A binder for this site must cover β-strands whose exposed face mixes acidic, basic and greasy side chains. Burying a charge costs hydration, so the chemical problem is to give polar groups partners while fitting the nonpolar surface between them. The target is a ribosomal subunit interface protein from Candidatus Magasanikbacteria, and the binder is a nanobody.

Target: MTINIQCSNIESSGALKQYTETKLLTLTKFFDNIQKIDADIGVRDHHHNKGKKYYAEVNVYIPGKIVRVAKDTEDLYKAIDKVKDHLKVELQKIKEKMRRQDRRTIRDQKVYKPEVE

Starting nanobody: QVQLQESGGGLVQAGGSLRLSCTVSGRTFDVIIMGWFRQAAGKGREFVAAMDLYRGKEYHTDSVKGRFTISKDSAKNTMYLQMNSLKPEDTAVYYCAHARFPRGPYKESRYKNWGQGTQVTVSS

Co-folded model of the target and the binder:
């Protein structure tokens, strides 16, 4: 599992990338089979001087789905924290939905059927 | 690696229609946003339209709004640009490209991989 971090309109630093990586890695505690995580963090292209200048946007890749969350804030570290917290909630919802479907299904190898079939 | 290939370009009369295709191959896992850009002779490359393939949100530059429609066929890994009411100023090489994030879909720098381009020529 890989975590790819890009910085937009902001100087990248080892500390910032490490903070982001460490926060996003905690998501593996709440969901098995995370395939990869892509993150885009930095300063918004167009913002008011008094508006939410910073953003974080994260894509979490799981089998059959990409979970995508973005947050705009006045503090970049706050944006990262808020995105991680929202992703935790979304991943827990997905995990619980899968567990309910497993309980209803009798046949072993056909426990899950994608919606797009 | 993601590979993109455009097709469907050609010569068409003003007022006519043309449909461009962009077929994606390789690691399609990374292909979340797909966009169309165009470059007229002697000009810079400019944004035309884009689509978030999962959310369905579309983006268009003002000059093509209402005339161009973007759509997809997920089974064929293909995005389409339907171009109606074509004008001579739409003459350009059209490129497709892909990105992982929807912010700044009009910026070339947001796109990872590009197709080789297909020529569209609109005669008066």
């Amino acid at each position: 599992m890989t975590i790819n971090i890009q910085c937009s309109n902001i100087e990248s630093s080892g500390a910032l990338k490490q903070y982001t990586e460490t926060k996003l890695l905690t998501l593996t505690k709440f969901f098995d089979n995370i395939q990869k995580i892509d993150a885009d963090i930095g300063v918004r292209d167009h913002h008011h001087n008094k508006g939410k200048k910073y953003y974080a946007e994260v894509n979490v890749y799981i089998p059959g789905k990409i979970v995508r969350v973005a947050k705009d804030t006045e503090d970049l570290y706050k944006a990262i924290d808020k995105v991680k917290d929202h992703l935790k909630v979304e991943l827990q919802k997905i995990k619980e939905k899968m567990r309910r479907q497993d309980r209803r299904t009798i046949r072993d190898q056909k426990v899950y059927k994608p919606e797009v079939e | 690696q993601v590979q993109l290939q455009e097709s469907g370009g050609g010569l068409v009369q003003a007022g006519g229609s043309l449909r461009l295709s962009c077929t994606v191959s390789g690691r399609t896992f990374d292909v979340i946003i797909m966009g169309w850009f165009r470059q007229a002779a002697g000009k810079g490359r400019e944004f035309v339209a884009a689509m978030d393939l999962y959310r369905g949100k579309e983006y268009h530059t003002d000059s093509v709004k209402g005339r161009f429609t973007i759509s997809k066929d997920s089974a064929k890994n293909t995005m389409y640009l339907q171009m109606n009411s074509l004008k001579p100023e739409d003459t350009a090489v059209y490129y497709c490209a892909h990105a992982r994030f929807p912010r700044g879909p009009y910026k070339e720098s947001r796109y990872k991989n590009w197709g080789q381009g297909t020529q569209v020529t609109v005669s008066s």

All structures and effects on binding here are computed, not measured. Numbering runs sequentially along each chain, without an antibody scheme. Every substitution is in the binder, and each mutant is built on and compared with the reference, the best design so far.

## Mutant 1: D30W, R103N

With D30W and R103N, predicted binding goes down sharply. In the reference, Asp30 in CDR1 forms a salt bridge with target Lys36, and Arg103 in CDR3 pairs with target Glu57 and Asp72. The mutant has no reliable pose. Neutralizing both positions plausibly costs that charge complementarity, but the blame cannot be divided.

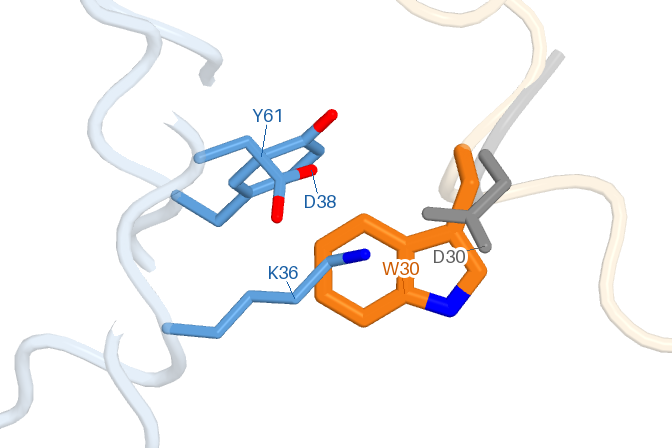
D30W, laid onto the earlier pose, near target Lys36, Asp38 and Tyr61, with the old side chain gray, the new one orange and target residues blue. Each close-up shows one of several predicted models, with close polar atoms joined by dashes; the discussion ignores those that don't recur across predictions.

## Mutant 2: F29G, F101L

Should the binder carry F29G and F101L, its affinity is expected to fall steeply. Phe29 in CDR1 rests against target Lys36 and Tyr61, while Phe101 in CDR3 covers target Asp38, Ala39, Asp40, Glu57 and Asn59. Both rings disappear, and the mutant cannot be placed with confidence, perhaps because too much contact surface is lost.

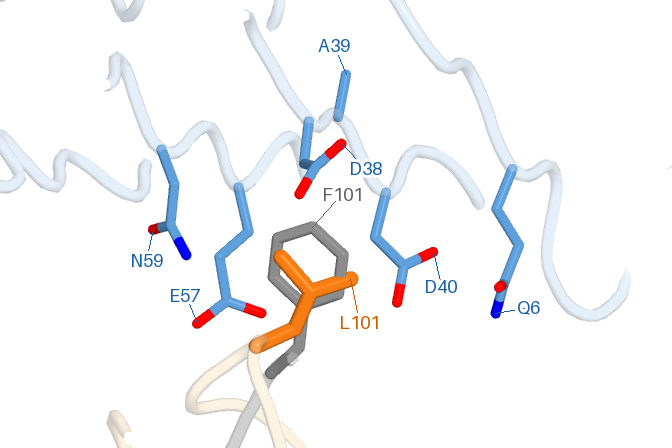
F101L among target Asp38, Asp40, Glu57 and Asn59.

## Mutant 3: F101W, G104A

F101W with G104A seems to diminish predicted affinity greatly. Gly104 in CDR3 only grazes target Asp45, whereas Phe101 lies across the strands. No dependable complex emerges. The larger indole may not fit the phenyl ring's space, although the added methyl at 104 is not tested separately.

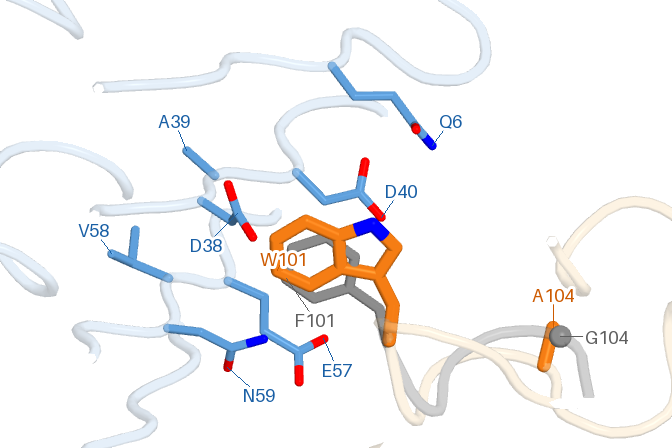
F101W and G104A, with target Asp38, Asp40, Glu57 and Asn59.

## Mutant 4: F29R, R110K

F29R with R110K against the reference is a tie in predicted binding. Arg29 trades the ring's packing for hydrogen bonds to target Gln35 and the backbone of Ile62 and Lys65. In CDR3, Lys110 keeps arginine's hydrogen bond to target Ser8 and salt bridge to Asp40, and also reaches Tyr55. The exchanges appear to balance, and the starting design remains the reference.

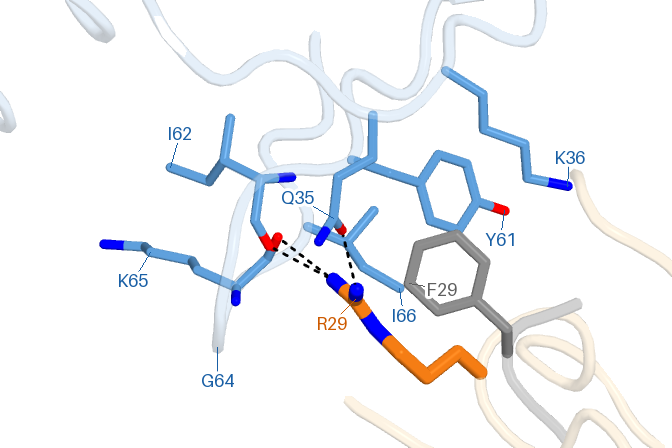
F29R near target Gln35, Tyr61, Ile62 and Lys65.

## Mutant 5: D52S, Y106Q

For D52S with Y106Q, the computed result is a large loss of binding. Asp52 in CDR2 normally pairs with target Arg68, and Tyr106 in CDR3 hydrogen-bonds to target His46. Serine cannot form a salt bridge and glutamine lacks the ring. Either could matter, but the mutant's pose is too uncertain to tell.

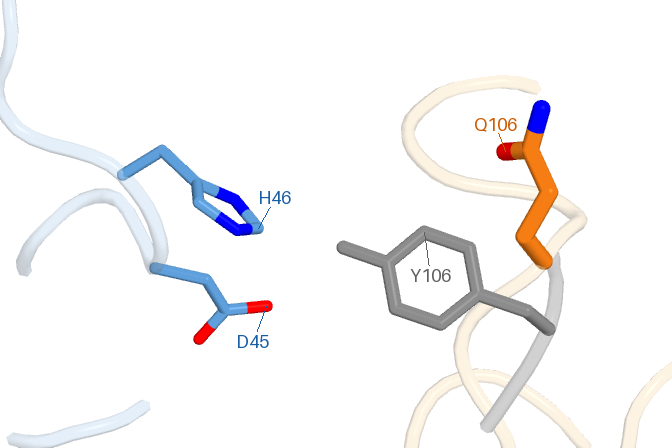
Y106Q beside target Asp45 and His46.

## Mutant 6: G104L

With G104L, predicted binding goes up. Leucine packs against target Asp45, which glycine hardly reaches. Binder Tyr106 loses its bond to target His46, and binder Lys107 its salt bridge to target Asp45. The added surface, or a less flexible loop, presumably outweighs these losses. This mutant becomes the reference.

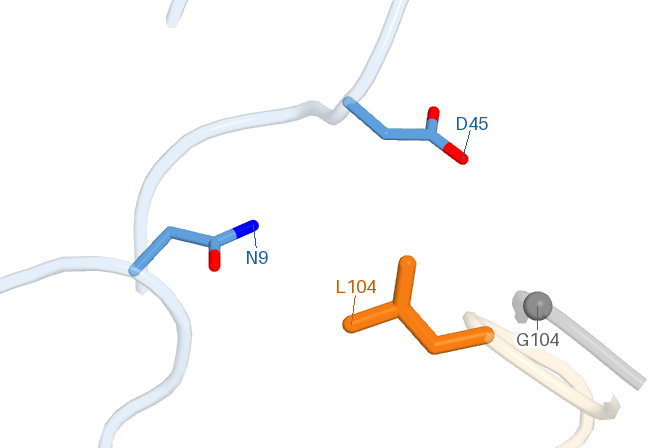
G104L near target Asn9 and Asp45.

## Mutant 7: P102T, R103Y, K107R

Given P102T, R103Y and K107R, all in CDR3, affinity is expected to hold steady. Proline only leans on target Glu57, while Thr102 adds backbone and side-chain hydrogen bonds to it. Tyr103 replaces salt bridges with broad packing and a hydrogen bond to target Asp72. Arg107 bonds to target Asn9, which lysine only brushes, and pairs with Asp45. CDR1 loses some packing, possibly offsetting these additions. The reference stays.

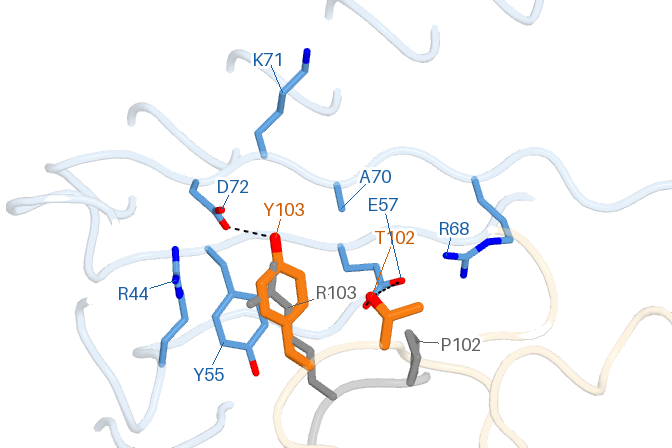
R103Y and P102T, with target Arg44, Tyr55, Glu57 and Asp72.

## Mutant 8: Y54L, R55Q

Y54L with R55Q, both in CDR2, appears to weaken computed affinity severely. Leu54 still touches target Ile66, as tyrosine does. Binder Arg55 lies along target Arg68 and bonds to its backbone, whereas Gln55 keeps only a hydrogen bond to that residue. Removing a like-charge pairing might seem helpful, but the arginine's packing and backbone bond, or the tyrosine ring, may be worth more.

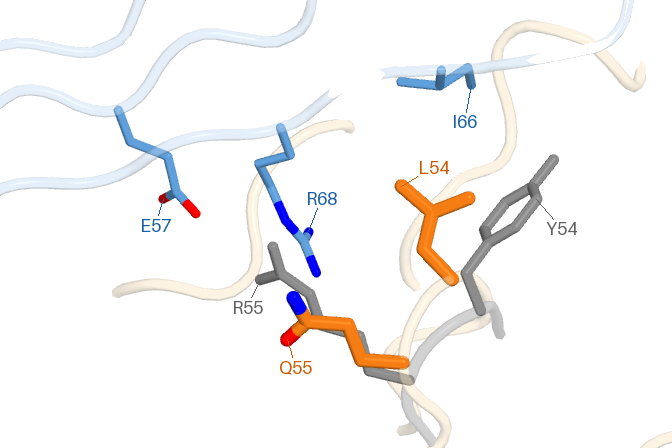
Y54L and R55Q near target Glu57, Ile66 and Arg68.

## Mutant 9: I32F

I32F against the reference gives the reference a wide advantage in predicted binding. Ile32 in CDR1 nestles against target Tyr61 and Ile66, and with phenylalanine no trustworthy pose is found. Both side chains are hydrophobic, so size or shape is the likely problem.

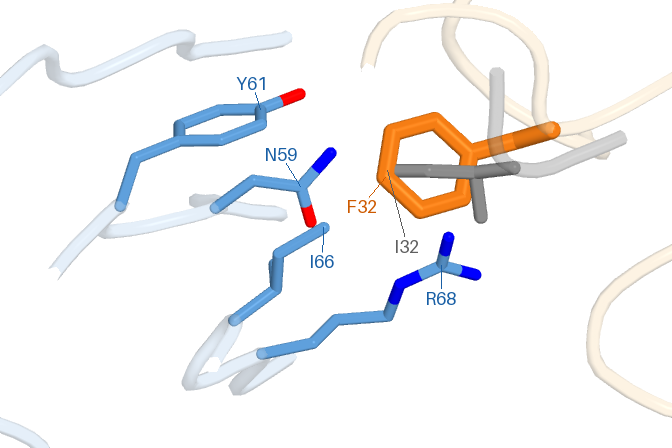
I32F among target Asn59, Tyr61, Ile66 and Arg68.

## Mutant 10: F29R, R103Y, R110K

For F29R, R103Y and R110K together, the result is a predicted gain in binding. Arg29 retains packing on target Tyr61 and adds a bond to Gln35. Tyr103 spreads over target Arg44, Tyr55, Glu57, Ala70 and Asp72, bonding to Asp72 and, through its backbone, Glu57. It also removes a positive charge beside target Arg44. Lys110 gives up target Ser8 but bridges to both Asp40 and Glu57, perhaps compensating for the salt bridge Arg103 supplied. The credit belongs to the combination, which becomes the reference.

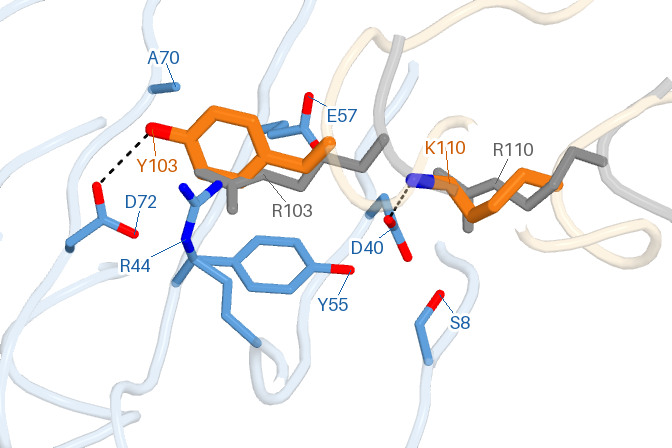
R103Y and R110K, with target Asp40, Arg44, Tyr55, Glu57 and Asp72.

## Mutant 11: M34V, P102T

With M34V and P102T, predicted binding stays put. Position 34 in CDR1 makes no lasting target contact as either residue. Thr102 hydrogen-bonds to target Glu57, which proline now only skims. Its neighbors may pay for this, since Arg100 loses its bond to target Gln6 and Phe101 shifts from target Val58 and Asn59 toward Gln6. Neither substitution is kept.

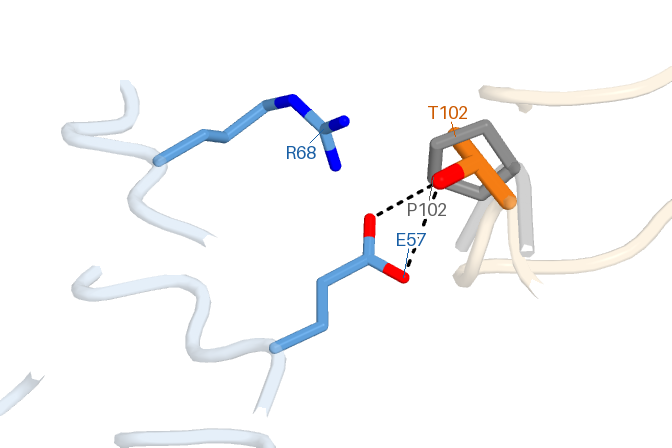
P102T near target Glu57 and Arg68.

## Mutant 12: K112V

Should the binder carry K112V, its modelled affinity falls a long way. Neither lysine nor valine at this CDR3 position steadily touches the target, so direct contacts do not explain the result. Elsewhere, binder Arg29 and Asp30 let go of target Tyr61, hinting at an indirect effect on loop shape.

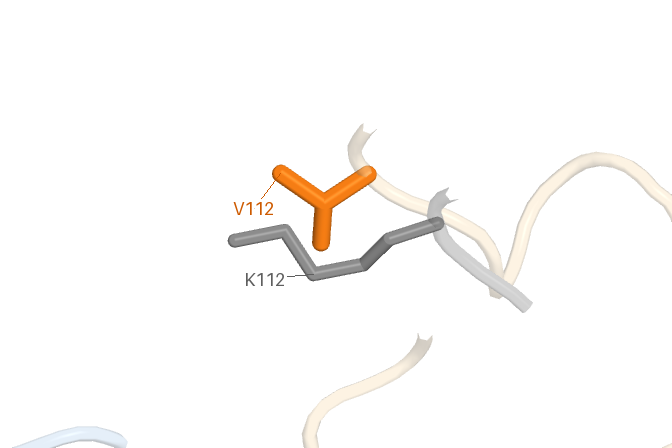
K112V, with no target residue close enough to be drawn.

## Mutant 13: E58T, Y103R, K110R

E58T, Y103R and K110R together seem to diminish predicted affinity. Position 58 in CDR2 stays clear of the target. Of tyrosine's many contacts, Arg103 retains only target Tyr55. Arg110 keeps target Asp40 and regains Ser8, but loses Glu57. Leaving that carboxylate unpaired by either position may contribute, though an indirect effect of Thr58 is possible. The reference stays.

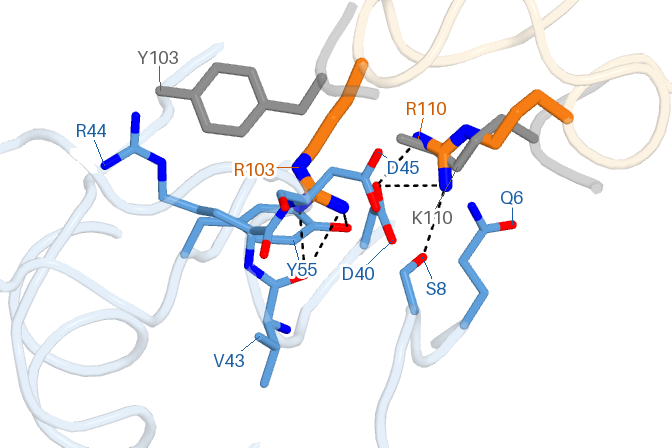
Y103R and K110R, with target Ser8, Asp40, Arg44 and Tyr55.

## Mutant 14: L53V, P102T

L53V with P102T against the reference gives the mutant the advantage in predicted binding. Position 53 in CDR2 has no steady target contact before or after. Thr102 again bonds to target Glu57, using hydroxyl and amide groups that proline lacks. Binder Tyr54 regains target Ile66, and binder Arg29 adds bonds to target Tyr61 and Lys65. Earlier Thr102 mutants only tie, so Val53 may help indirectly, though neither is tested alone. The pair joins the reference.

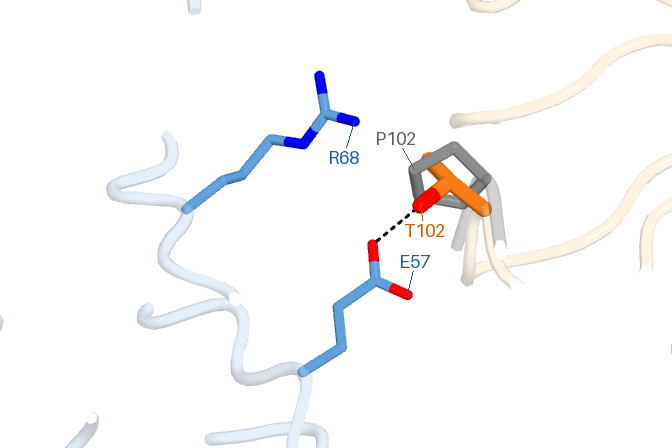
P102T beside target Glu57 and Arg68.

## Mutant 15: Y106H

For Y106H, the computed result is parity in binding. Tyr106 now rests on target Asp45 and hydrogen-bonds to it, and histidine does both as well. Either polar aromatic ring apparently serves. The reference keeps tyrosine.

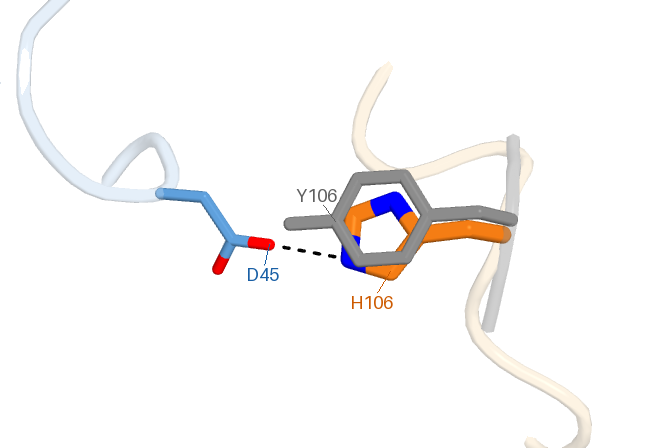
Y106H next to target Asp45.

## Mutant 16: R29W, F101L

With R29W and F101L, predicted binding drops heavily. Trp29 merely brushes target Ile66, abandoning arginine's hydrogen bonds to target Gln35, Tyr61, Ile62 and Lys65. Leu101 still meets target Asp38, Asp40 and Glu57, but no longer Gln6 or Ala39. Both positions lose contact, so either may drive the fall.

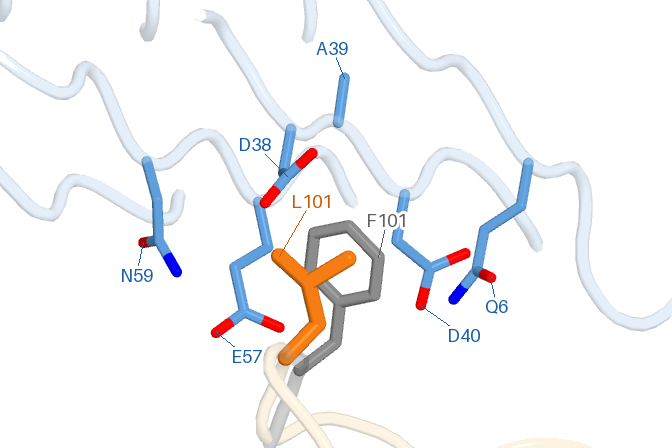
F101L among target Gln6, Asp38, Ala39, Asp40 and Glu57.

## Mutant 17: Y103R

Should the binder carry Y103R alone, its affinity is expected to hold about level. Arginine gives up most of the ring's packing and brings a like charge near target Arg44. It keeps target Tyr55, however, and forms a salt bridge to Asp72 and a backbone bond to Glu57. The two chemistries appear comparable here, which argues against crediting tyrosine alone for mutant 10. The reference is unchanged.

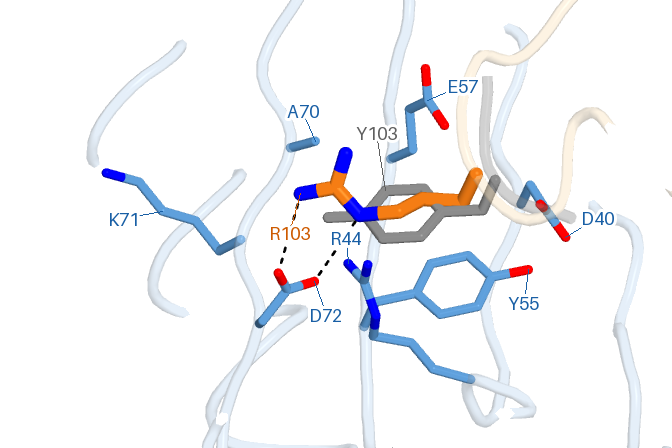
Y103R among target Arg44, Tyr55, Glu57 and Asp72.

## What this target wants

The best design is mutant 14, carrying F29R, L53V, P102T, R103Y, G104L and R110K. It is predicted to bind far better than the start, with a confidently modelled interface.

Final nanobody: QVQLQESGGGLVQAGGSLRLSCTVSGRTRDVIIMGWFRQAAGKGREFVAAMDVYRGKEYHTDSVKGRFTISKDSAKNTMYLQMNSLKPEDTAVYYCAHARFTYLPYKESKYKNWGQGTQVTVSS

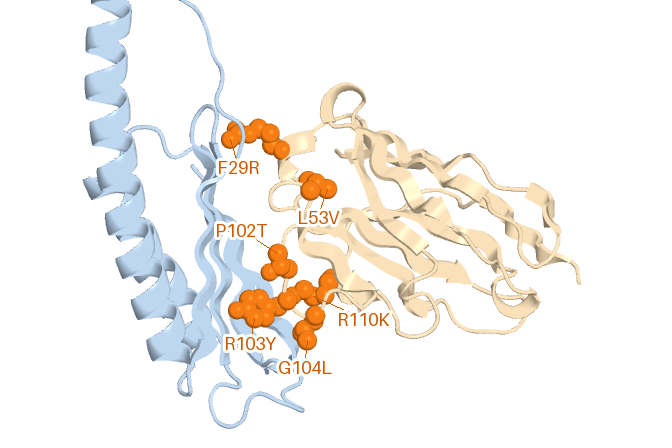
The final complex, target pale blue and binder pale orange, with side chains that differ from the start as orange spheres.

The predictions favor a CDR3 that covers the acidic strands and supplies their partners. Binder Arg100 pairs with target Asp38, Lys110 with Asp40, and Thr102 with Glu57, while Phe101 lies flat among them. Position 103 accepts tyrosine or arginine facing target Tyr55 and Asp72. Near target Asp45, leucine improves on glycine at 104, and tyrosine or histidine suits 106.

In the other loops, the favored designs keep binder Asp30 opposite target Lys36 and binder Asp52 opposite target Arg68. Binder Tyr54 and Arg55 lie against target Ile66 and Arg68, and binder Arg29 offers hydrogen bonds to the target backbone around Ile62 and Lys65.

The clearest things to avoid are phenylalanine at binder position 32 and valine at 112, each very costly alone in the predictions. Replacing Phe101, removing either aspartate, or changing Tyr54 and Arg55 also looks risky, although that evidence comes only from paired substitutions.